The binder covers a surface of the DUF3052 domain-containing protein from Actinomycetes made up of a helix bearing valines and aspartates, a short neighboring helix, nearby loops and a basic C-terminal tail.

Target: MSTTAGHAEGQRSSVELRLRAEKLGFSAGQVVQEIGYDTDVDEDLRRAIEEVTGNALVGADYDDVVDAVLLWWRDGDGDLVDALVDALTSLADGGTVWVLSPKAGRPGHVEPSDITEAAPTAGLAQTSTVSAGRDWSGARLVAPRSKRR

Starting binder: SEEIRELIEDLIEDIIDNIEDYREEFRETMEELEEVEEQLENAPPEEREALEREREALKLFLPLLVRLFFKRMDRITKIFKRDLRALQ

Predicted structure:
């Protein structure tokens, strides 16, 4: 009744999930706020982030400082600059907003230039764009640090 | 205590930085508006619509700068409170 194949598959899956979250820069102890959850999100990515940080994702009603914001954003969700300004409100010094948007060809695809143009307006610096999975692209935006320190 | 003094100094620096950033961005936006207004005075017809849209976008950007200022102030306060709690 031993399921050695099942054990190895479960161990490999956990490693793969951790690598996905680590590729995005998440680490143990971080508090991550999630905005824009809906049935189309990448549930495996959410789980991977929670496994790496050790914390459940907090929702929009969370009213304390977070280390990162995970923003699921589709064309038609509204004003991206407003969403980014709101995300910045809770973000720690040097914290990260990940804008997760559907890849080209998917419903709700967001042109990369829209994110690139919105970020500085909201007071965030875009540092990179990566694939966050099969269906989602991730743009990494960083909050400012104090200029005098 | 020295740790509390450092947190207060950081808070003050963050507030000053926010004020300076707001003033700089507001000034830059007003300068861009002035430039667009000057361009509109002599714009050929084919350029006028794009310049008018730019002017309106800049005008809408001003209340956004005010909102950004207050949101950043809220953020500065939250960070200070969290850091103070961590010392105690």

The starting design has two helices. Helix 1 offers acidic side chains to target K147, R148 and R149 in the tail. Helix 2 lies across target V81, V85 and T89, with basic side chains reaching target D82 and D86. All structures and binding outcomes here are predictions from modeling, not measurements. Each design is built on and compared with the template, the best binder so far, and swaps always refer to binder residues.

## Design 1

D17G+K78L is predicted to impair binding. In the template, binder D17 forms a salt bridge with target R148, and binder K78 hydrogen-bonds to target S90. Neither glycine nor leucine can supply these side-chain interactions, and glycine may also loosen helix 1. The variant cannot be placed reliably, and the template stays.

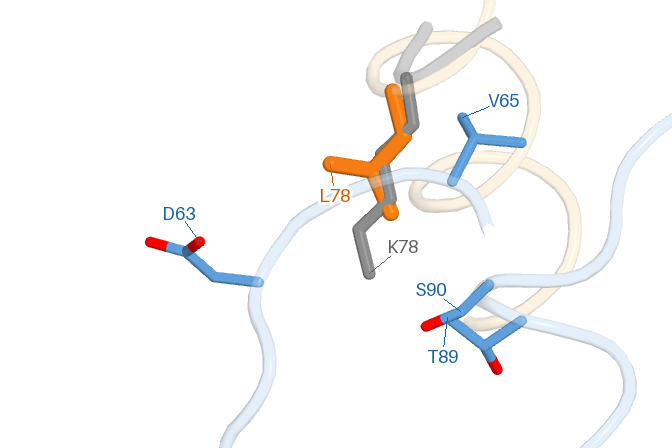
K78L is shown near target D63, V65, T89 and S90, with the old side chain gray, the new one orange and target residues blue. The close-ups each come from a single predicted structure, whose polar contacts are dashed; the description keeps to bonds found in a majority of the models.

## Design 2

E13D+F26Y+L65R+R67K comes out ahead in the prediction. Binder K67 keeps the arginine's salt bridges to target D82 and D86 and now also rests against target V85. Binder D13 still meets target R148, binder R65 grazes target T121, and position 26 has no lasting contact. The added packing may help, though no swap is tested alone. All four enter the template.

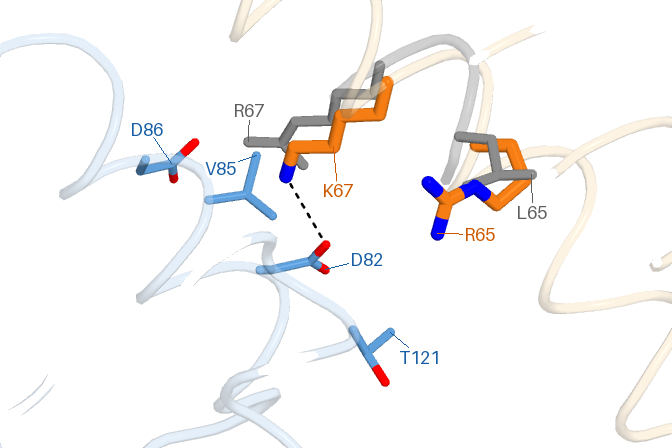
R67K and L65R are shown with target D82, V85, D86 and T121.

## Design 3

With Y26R+E28D, predicted binding is essentially unchanged. Neither helix 1 position holds a steady contact with the target before or after, which probably explains the tolerance. Elsewhere, binder K67 loses its salt bridge to target D86 at no evident cost. The template is kept.

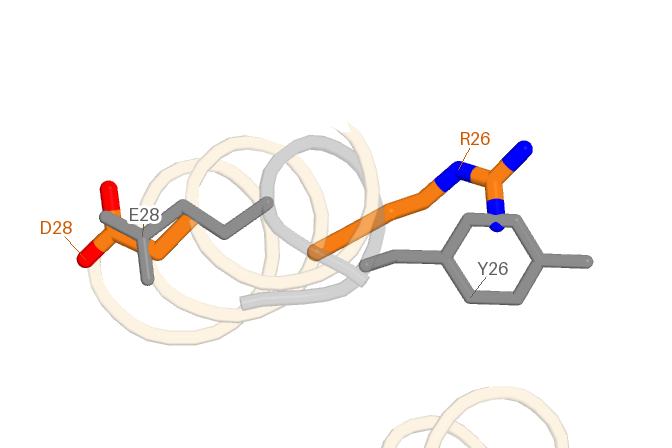
Y26R and E28D are shown, with no target residue close enough to draw.

## Design 4

D17N+D21E+R72M+I79V falls far behind in the prediction. Position 17 loses the charge that pairs with target R148, while the acid facing target K147 from position 21 grows longer. Binder R72 only skims target L88 and G123 in the template, and valine shortens the side chain that meets target A92. With no dependable model of the complex, the damage cannot be apportioned. The swaps are dropped.

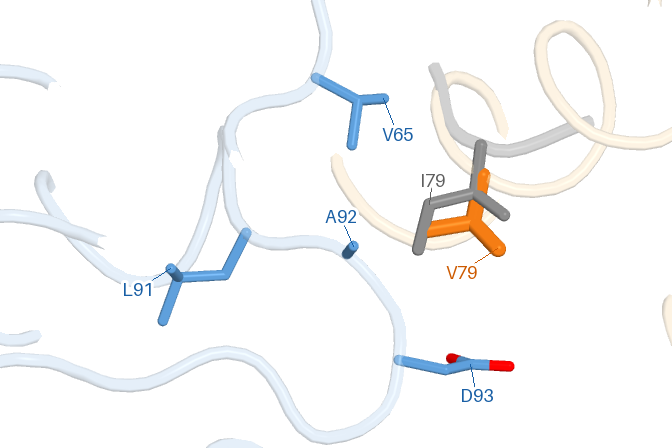
I79V is shown beside target V65, L91, A92 and D93.

## Design 5

For L64I+R85G, predicted binding is reduced. Binder I64 touches target V81 and T121 just as leucine does, but glycine at 85 gives up the salt bridge to target D64. Binder R75 also loses a hydrogen bond to the backbone of target P144. The missing polar links are the likelier cause, and the template stands.

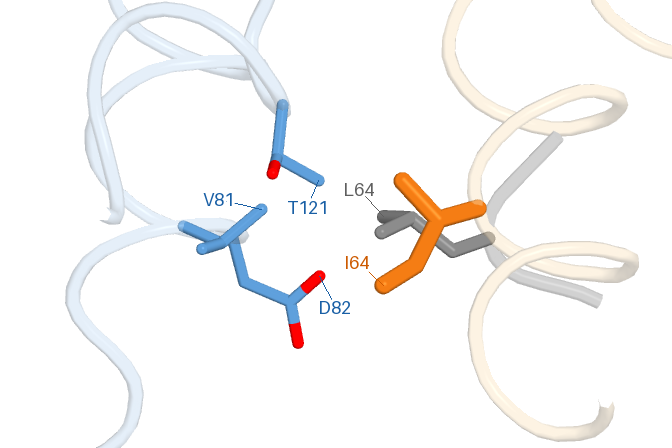
L64I is shown with target V81, D82 and T121.

## Design 6

D14P+R72F is predicted to impair binding. Binder D14 hydrogen-bonds to target S146 and pairs with target R149; proline can do neither and tends to distort a helix. That seems more consequential than replacing the lightly engaged binder R72, although the variant's position is too uncertain to check. Neither swap is kept.

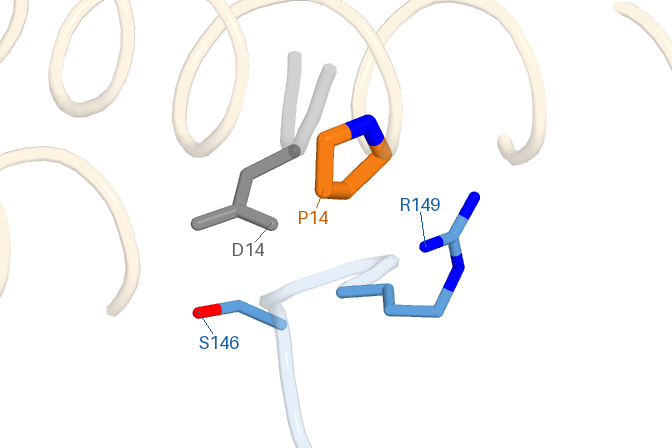
D14P is shown next to target S146 and R149.

## Design 7

A57Q+L60Y is predicted to improve binding. Binder L60 has no steady partner, whereas tyrosine hydrogen-bonds to target D79, its longer, hydroxyl-tipped side chain suiting an acidic loop residue. Position 57 stays out of steady contact, so the new bond is the plausible source of the gain. Both swaps are carried forward.

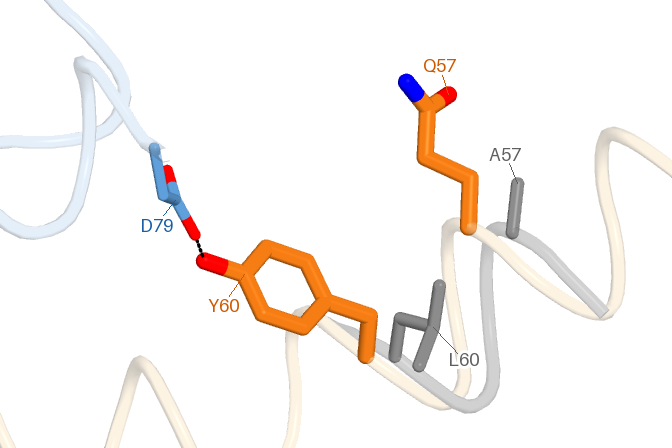
L60Y and A57Q are shown with target D79.

## Design 8

With D17N+K71I+R72F+K78I, predicted binding is sharply reduced. Binder I71 touches target V85 and L88 but lacks the lysine's salt bridge to target D86. Binder I78 settles against target D64, V65 and T89, giving up a salt bridge to target D63 and the hydrogen bond to S90. Binder F72 meets target L88 and P144, position 17 still just brushes target K147, and binder I79 leaves target A92. New nonpolar contact apparently fails to repay the lost charge pairs. The template stays.

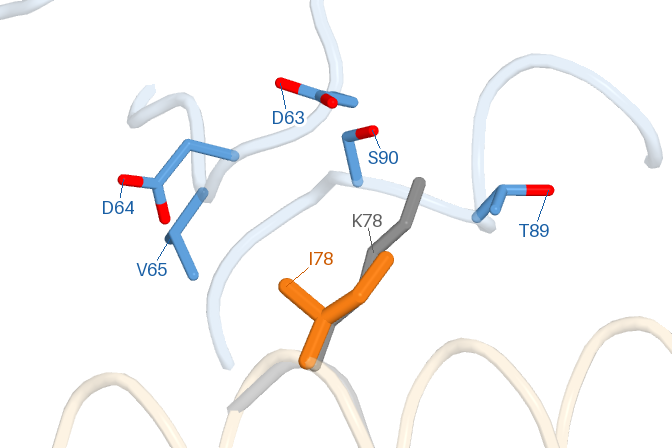
K78I is shown among target D63, D64, V65, T89 and S90.

## Design 9

F61L+K71Y comes out far behind in the prediction. Leucine removes the aromatic ring lying against target T121. Binder K71 runs along target V85 and T89 and pairs with target D86, and a rigid, neutral tyrosine cannot reproduce that pairing. No trustworthy placement emerges, and both swaps are discarded.

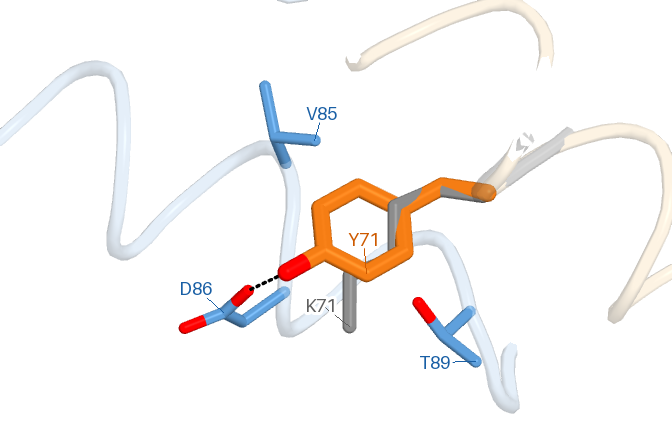
K71Y is shown with target V85, D86 and T89.

## Design 10

D17L+E20K+R72K+R85K is predicted to weaken binding. Binder L17 grazes target K147 as the aspartate does, position 20 has no steady partner, and binder K72 rests on target L88. Despite keeping its charge, binder K85 loses the salt bridge to target D64, perhaps for lack of reach, and binder K78 loses its own to target D63. Making helix 1 less acidic beside the basic tail may also hurt. The template remains.

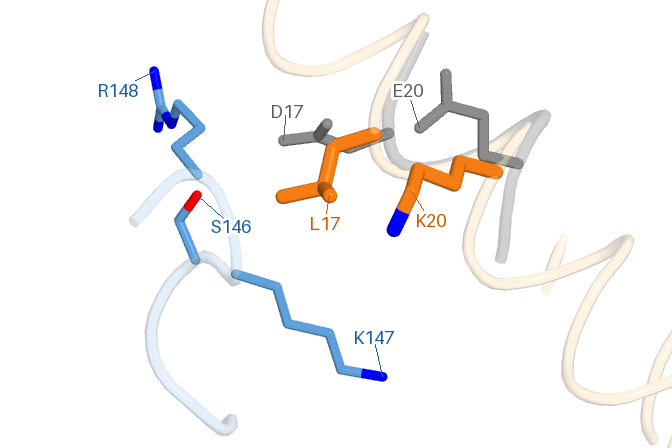
D17L and E20K are shown near target S146, K147 and R148.

## Design 11

For K67E+K71E, predicted binding drops steeply. In the template, binder K67 pairs with target D82 and D86, and binder K71 with D86. Glutamates would set negative charge against negative charge, so repulsion is the natural inference, though the model finds no convincing arrangement. The lysines stay.

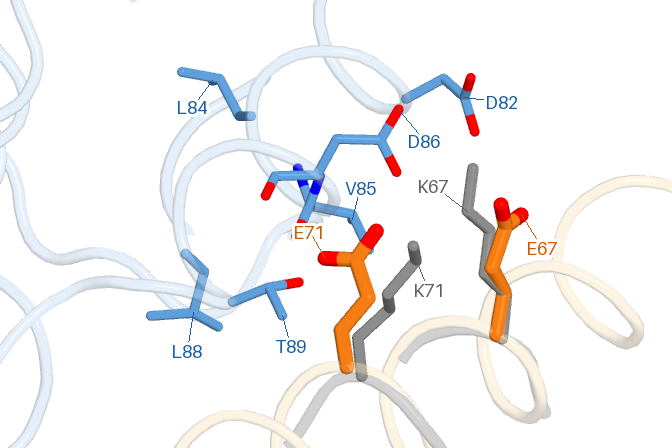
K71E and K67E, with the variant laid onto the earlier design's pose, are shown near target D82, V85, D86 and T89.

## Design 12

D17E+D74K leaves predicted binding about the same. Binder E17 keeps its charge and lightly brushes target S146 and R148 as well as K147. Position 74 goes from grazing target T89 to resting against it. Neither swap makes a salt bridge or hydrogen bond, which may be why little changes. The template is retained.

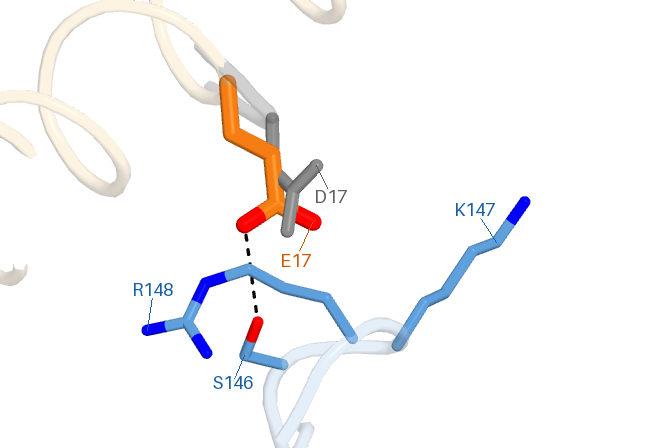
D17E is shown with target S146, K147 and R148.

## Design 13

L64V+K71R is predicted to improve binding greatly. The smaller binder V64 still sits against target V81, and binder R71 keeps the lysine's contacts with target V85 and T89 and its salt bridge to D86. Arginine's broad charged tip may engage the aspartate better, or valine may let the helix seat closer, but the unchanged partners do not explain so large a gain. Both swaps join the template.

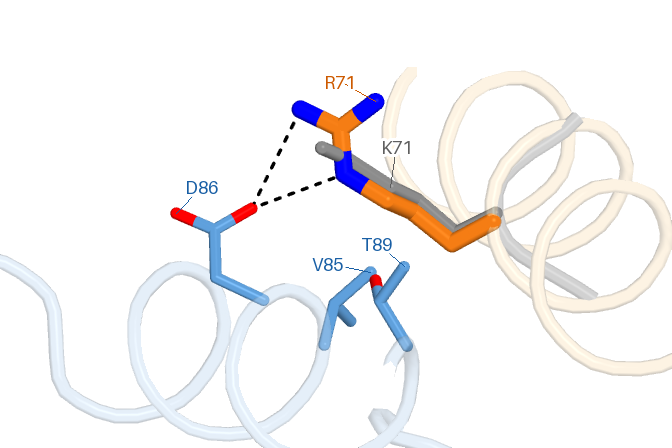
K71R is shown with target V85, D86 and T89.

## Design 14

L68R+I79R lands far behind in the prediction. Binder L68 nestles against target V85 and A122, and binder I79 against target A92. These small nonpolar partners offer nothing to offset an arginine's charge, a likely reason the variant has no reliable bound position. Neither swap is adopted.

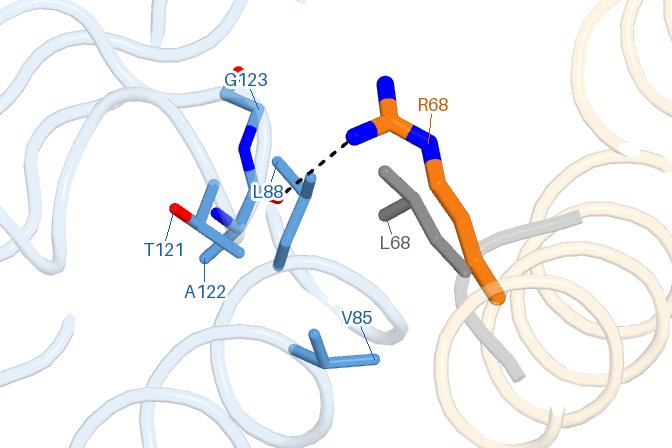
L68R is shown among target V85, L88, T121, A122 and G123.

## Design 15

With D10M+Y60W+L68F+K78R, predicted binding is greatly reduced. Methionine removes the charge that pairs with target R149, and tryptophan lacks the tyrosine hydroxyl suited to target D79. Phenylalanine may crowd target V85 and A122, while arginine reshapes the side chain serving target D63 and S90. The complex is too uncertain to single out a cause, and the template holds.

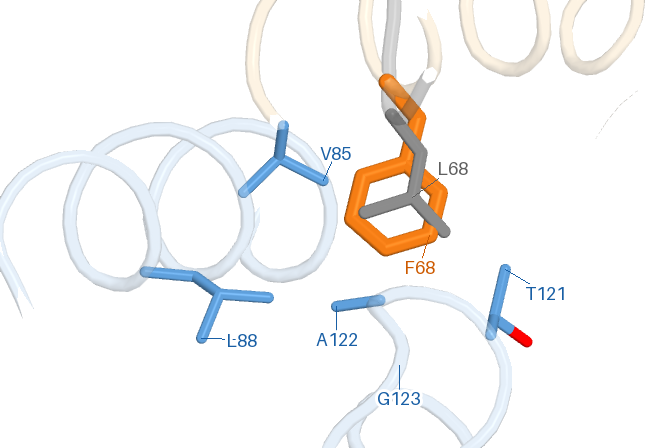
L68F is shown with target V85, L88, T121, A122 and G123.

## Design 16

D13E+I16D+Y60N+V64N is predicted to impair binding severely. Binder D13 touches target R148 and binder I16 only skims it; aspartate at 16 might also disturb the binder's own core. Asparagine at 60 is probably too short for target D79, and at 64 it sets a polar group against target V81. The model cannot settle on a placement, and the swaps are set aside.

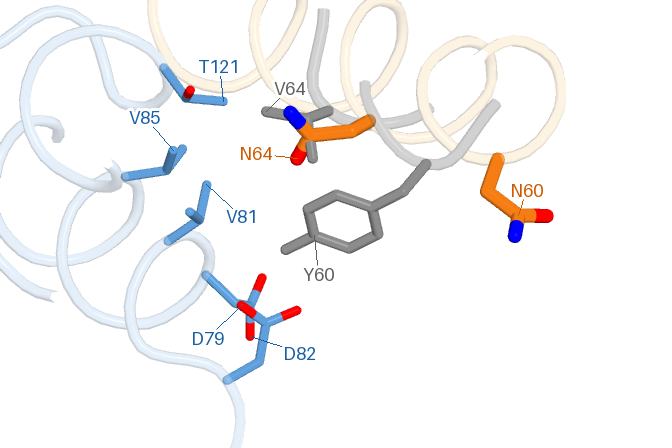
Y60N and V64N are shown near target D79, V81, D82, V85 and T121.

## Design 17

M73S+R75A comes out ahead in the prediction. Position 73 has no steady target contact either way. Binder R75 touches target L88 and T89, hydrogen-bonds to the backbone of L91 and A92, and pairs with D93; alanine trades all this for a backbone-to-backbone hydrogen bond with T89. Meanwhile, binder R71 gains a hydrogen bond to target T89, binder D74 rests against that threonine, and binder D10 gains a backbone hydrogen bond to target R149. Removing bulk may let the binder seat better, although the swaps are not separated. Both are carried forward.

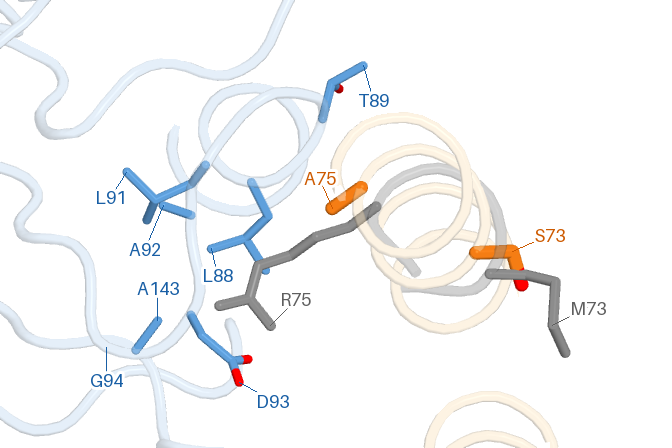
R75A and M73S are shown with target L88, T89, L91, A92 and D93.

## Design 18

For D17E+D21E+K67A+R85E, predicted binding falls sharply. The acids paired with target R148 and K147 lengthen, alanine removes the charge serving target D82 and D86, and binder E85 would face the like-charged target D64. No dependable complex results. Since D17E is tolerated in design 12, the other swaps are more suspect. The template stays.

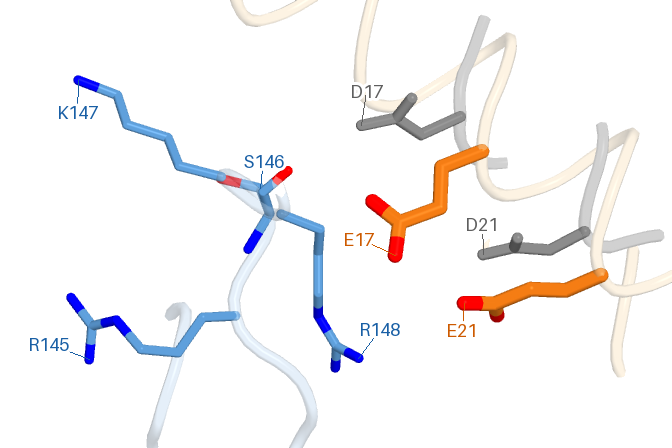
D17E and D21E are shown beside target R145, S146, K147 and R148.

## Design 19

D14E+R71Y comes out far behind in the prediction. Glutamate lengthens the side chain engaging target S146 and R149. Tyrosine forfeits the salt bridge to target D86 and may disturb the contacts with target V85 and T89. The bound position is unresolved, but the result matches the other designs that remove positive charge at 71. Neither swap is kept.

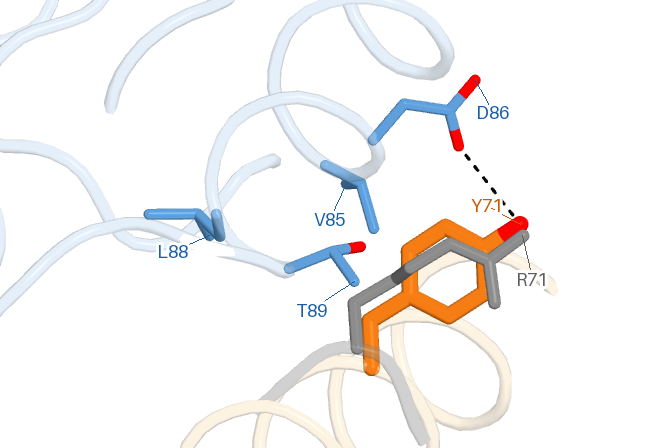
R71Y is shown with target V85, D86, L88 and T89.

## What the predictions favor

Design 17 is the best overall, with a confidently modeled interface and predicted binding far better than the start. It carries E13D+F26Y+A57Q+L60Y+L64V+L65R+R67K+K71R+M73S+R75A.

Final binder: SEEIRELIEDLIDDIIDNIEDYREEYRETMEELEEVEEQLENAPPEEREALEREREQLKYFLPVRVKLFFRRSDAITKIFKRDLRALQ

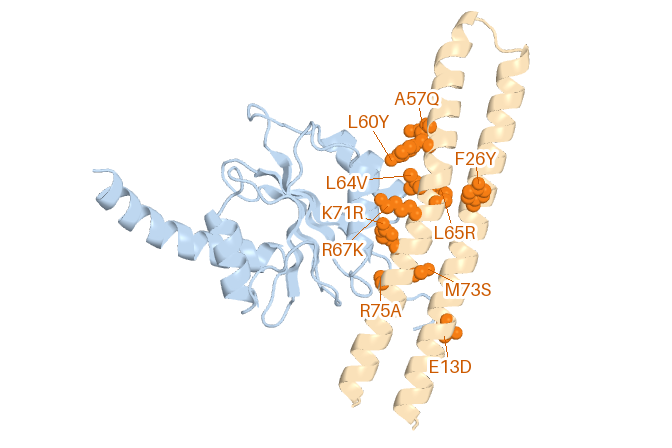
The whole final complex is shown with the target pale blue, the binder pale orange and side chains that differ from the start as orange spheres.

Because swaps always come in groups, these preferences are inferred from patterns. On helix 1, the predictions favor acids facing the target's basic tail: binder D10 and D14 for R149, binder D17 and E20 for R148, and binder D21 for K147.

On helix 2, they favor positive charge opposite the target's aspartates: lysine at 67 for D82 and D86, arginine at 71 for D86, lysine at 78 for D63 and arginine at 85 for D64. Binder Y60 adds a hydrogen bond to target D79. Nonpolar contact comes from binder F61 on target T121 and from the aliphatic binder V64, L68 and I79 on target V81, V85, A122, V65 and A92. A small alanine at 75, beside target T89, does well even though it replaces a richly connected arginine.

The predictions argue against neutral or acidic residues at binder 67, 71 and 85, nonpolar ones at 78, polar or bulkier ones at 64, 68 and 79, and glycine or proline in the tail-facing stretch of helix 1. Added hydrophobic contact appears to be a poor trade for the charge pairs around the target's small nonpolar patch.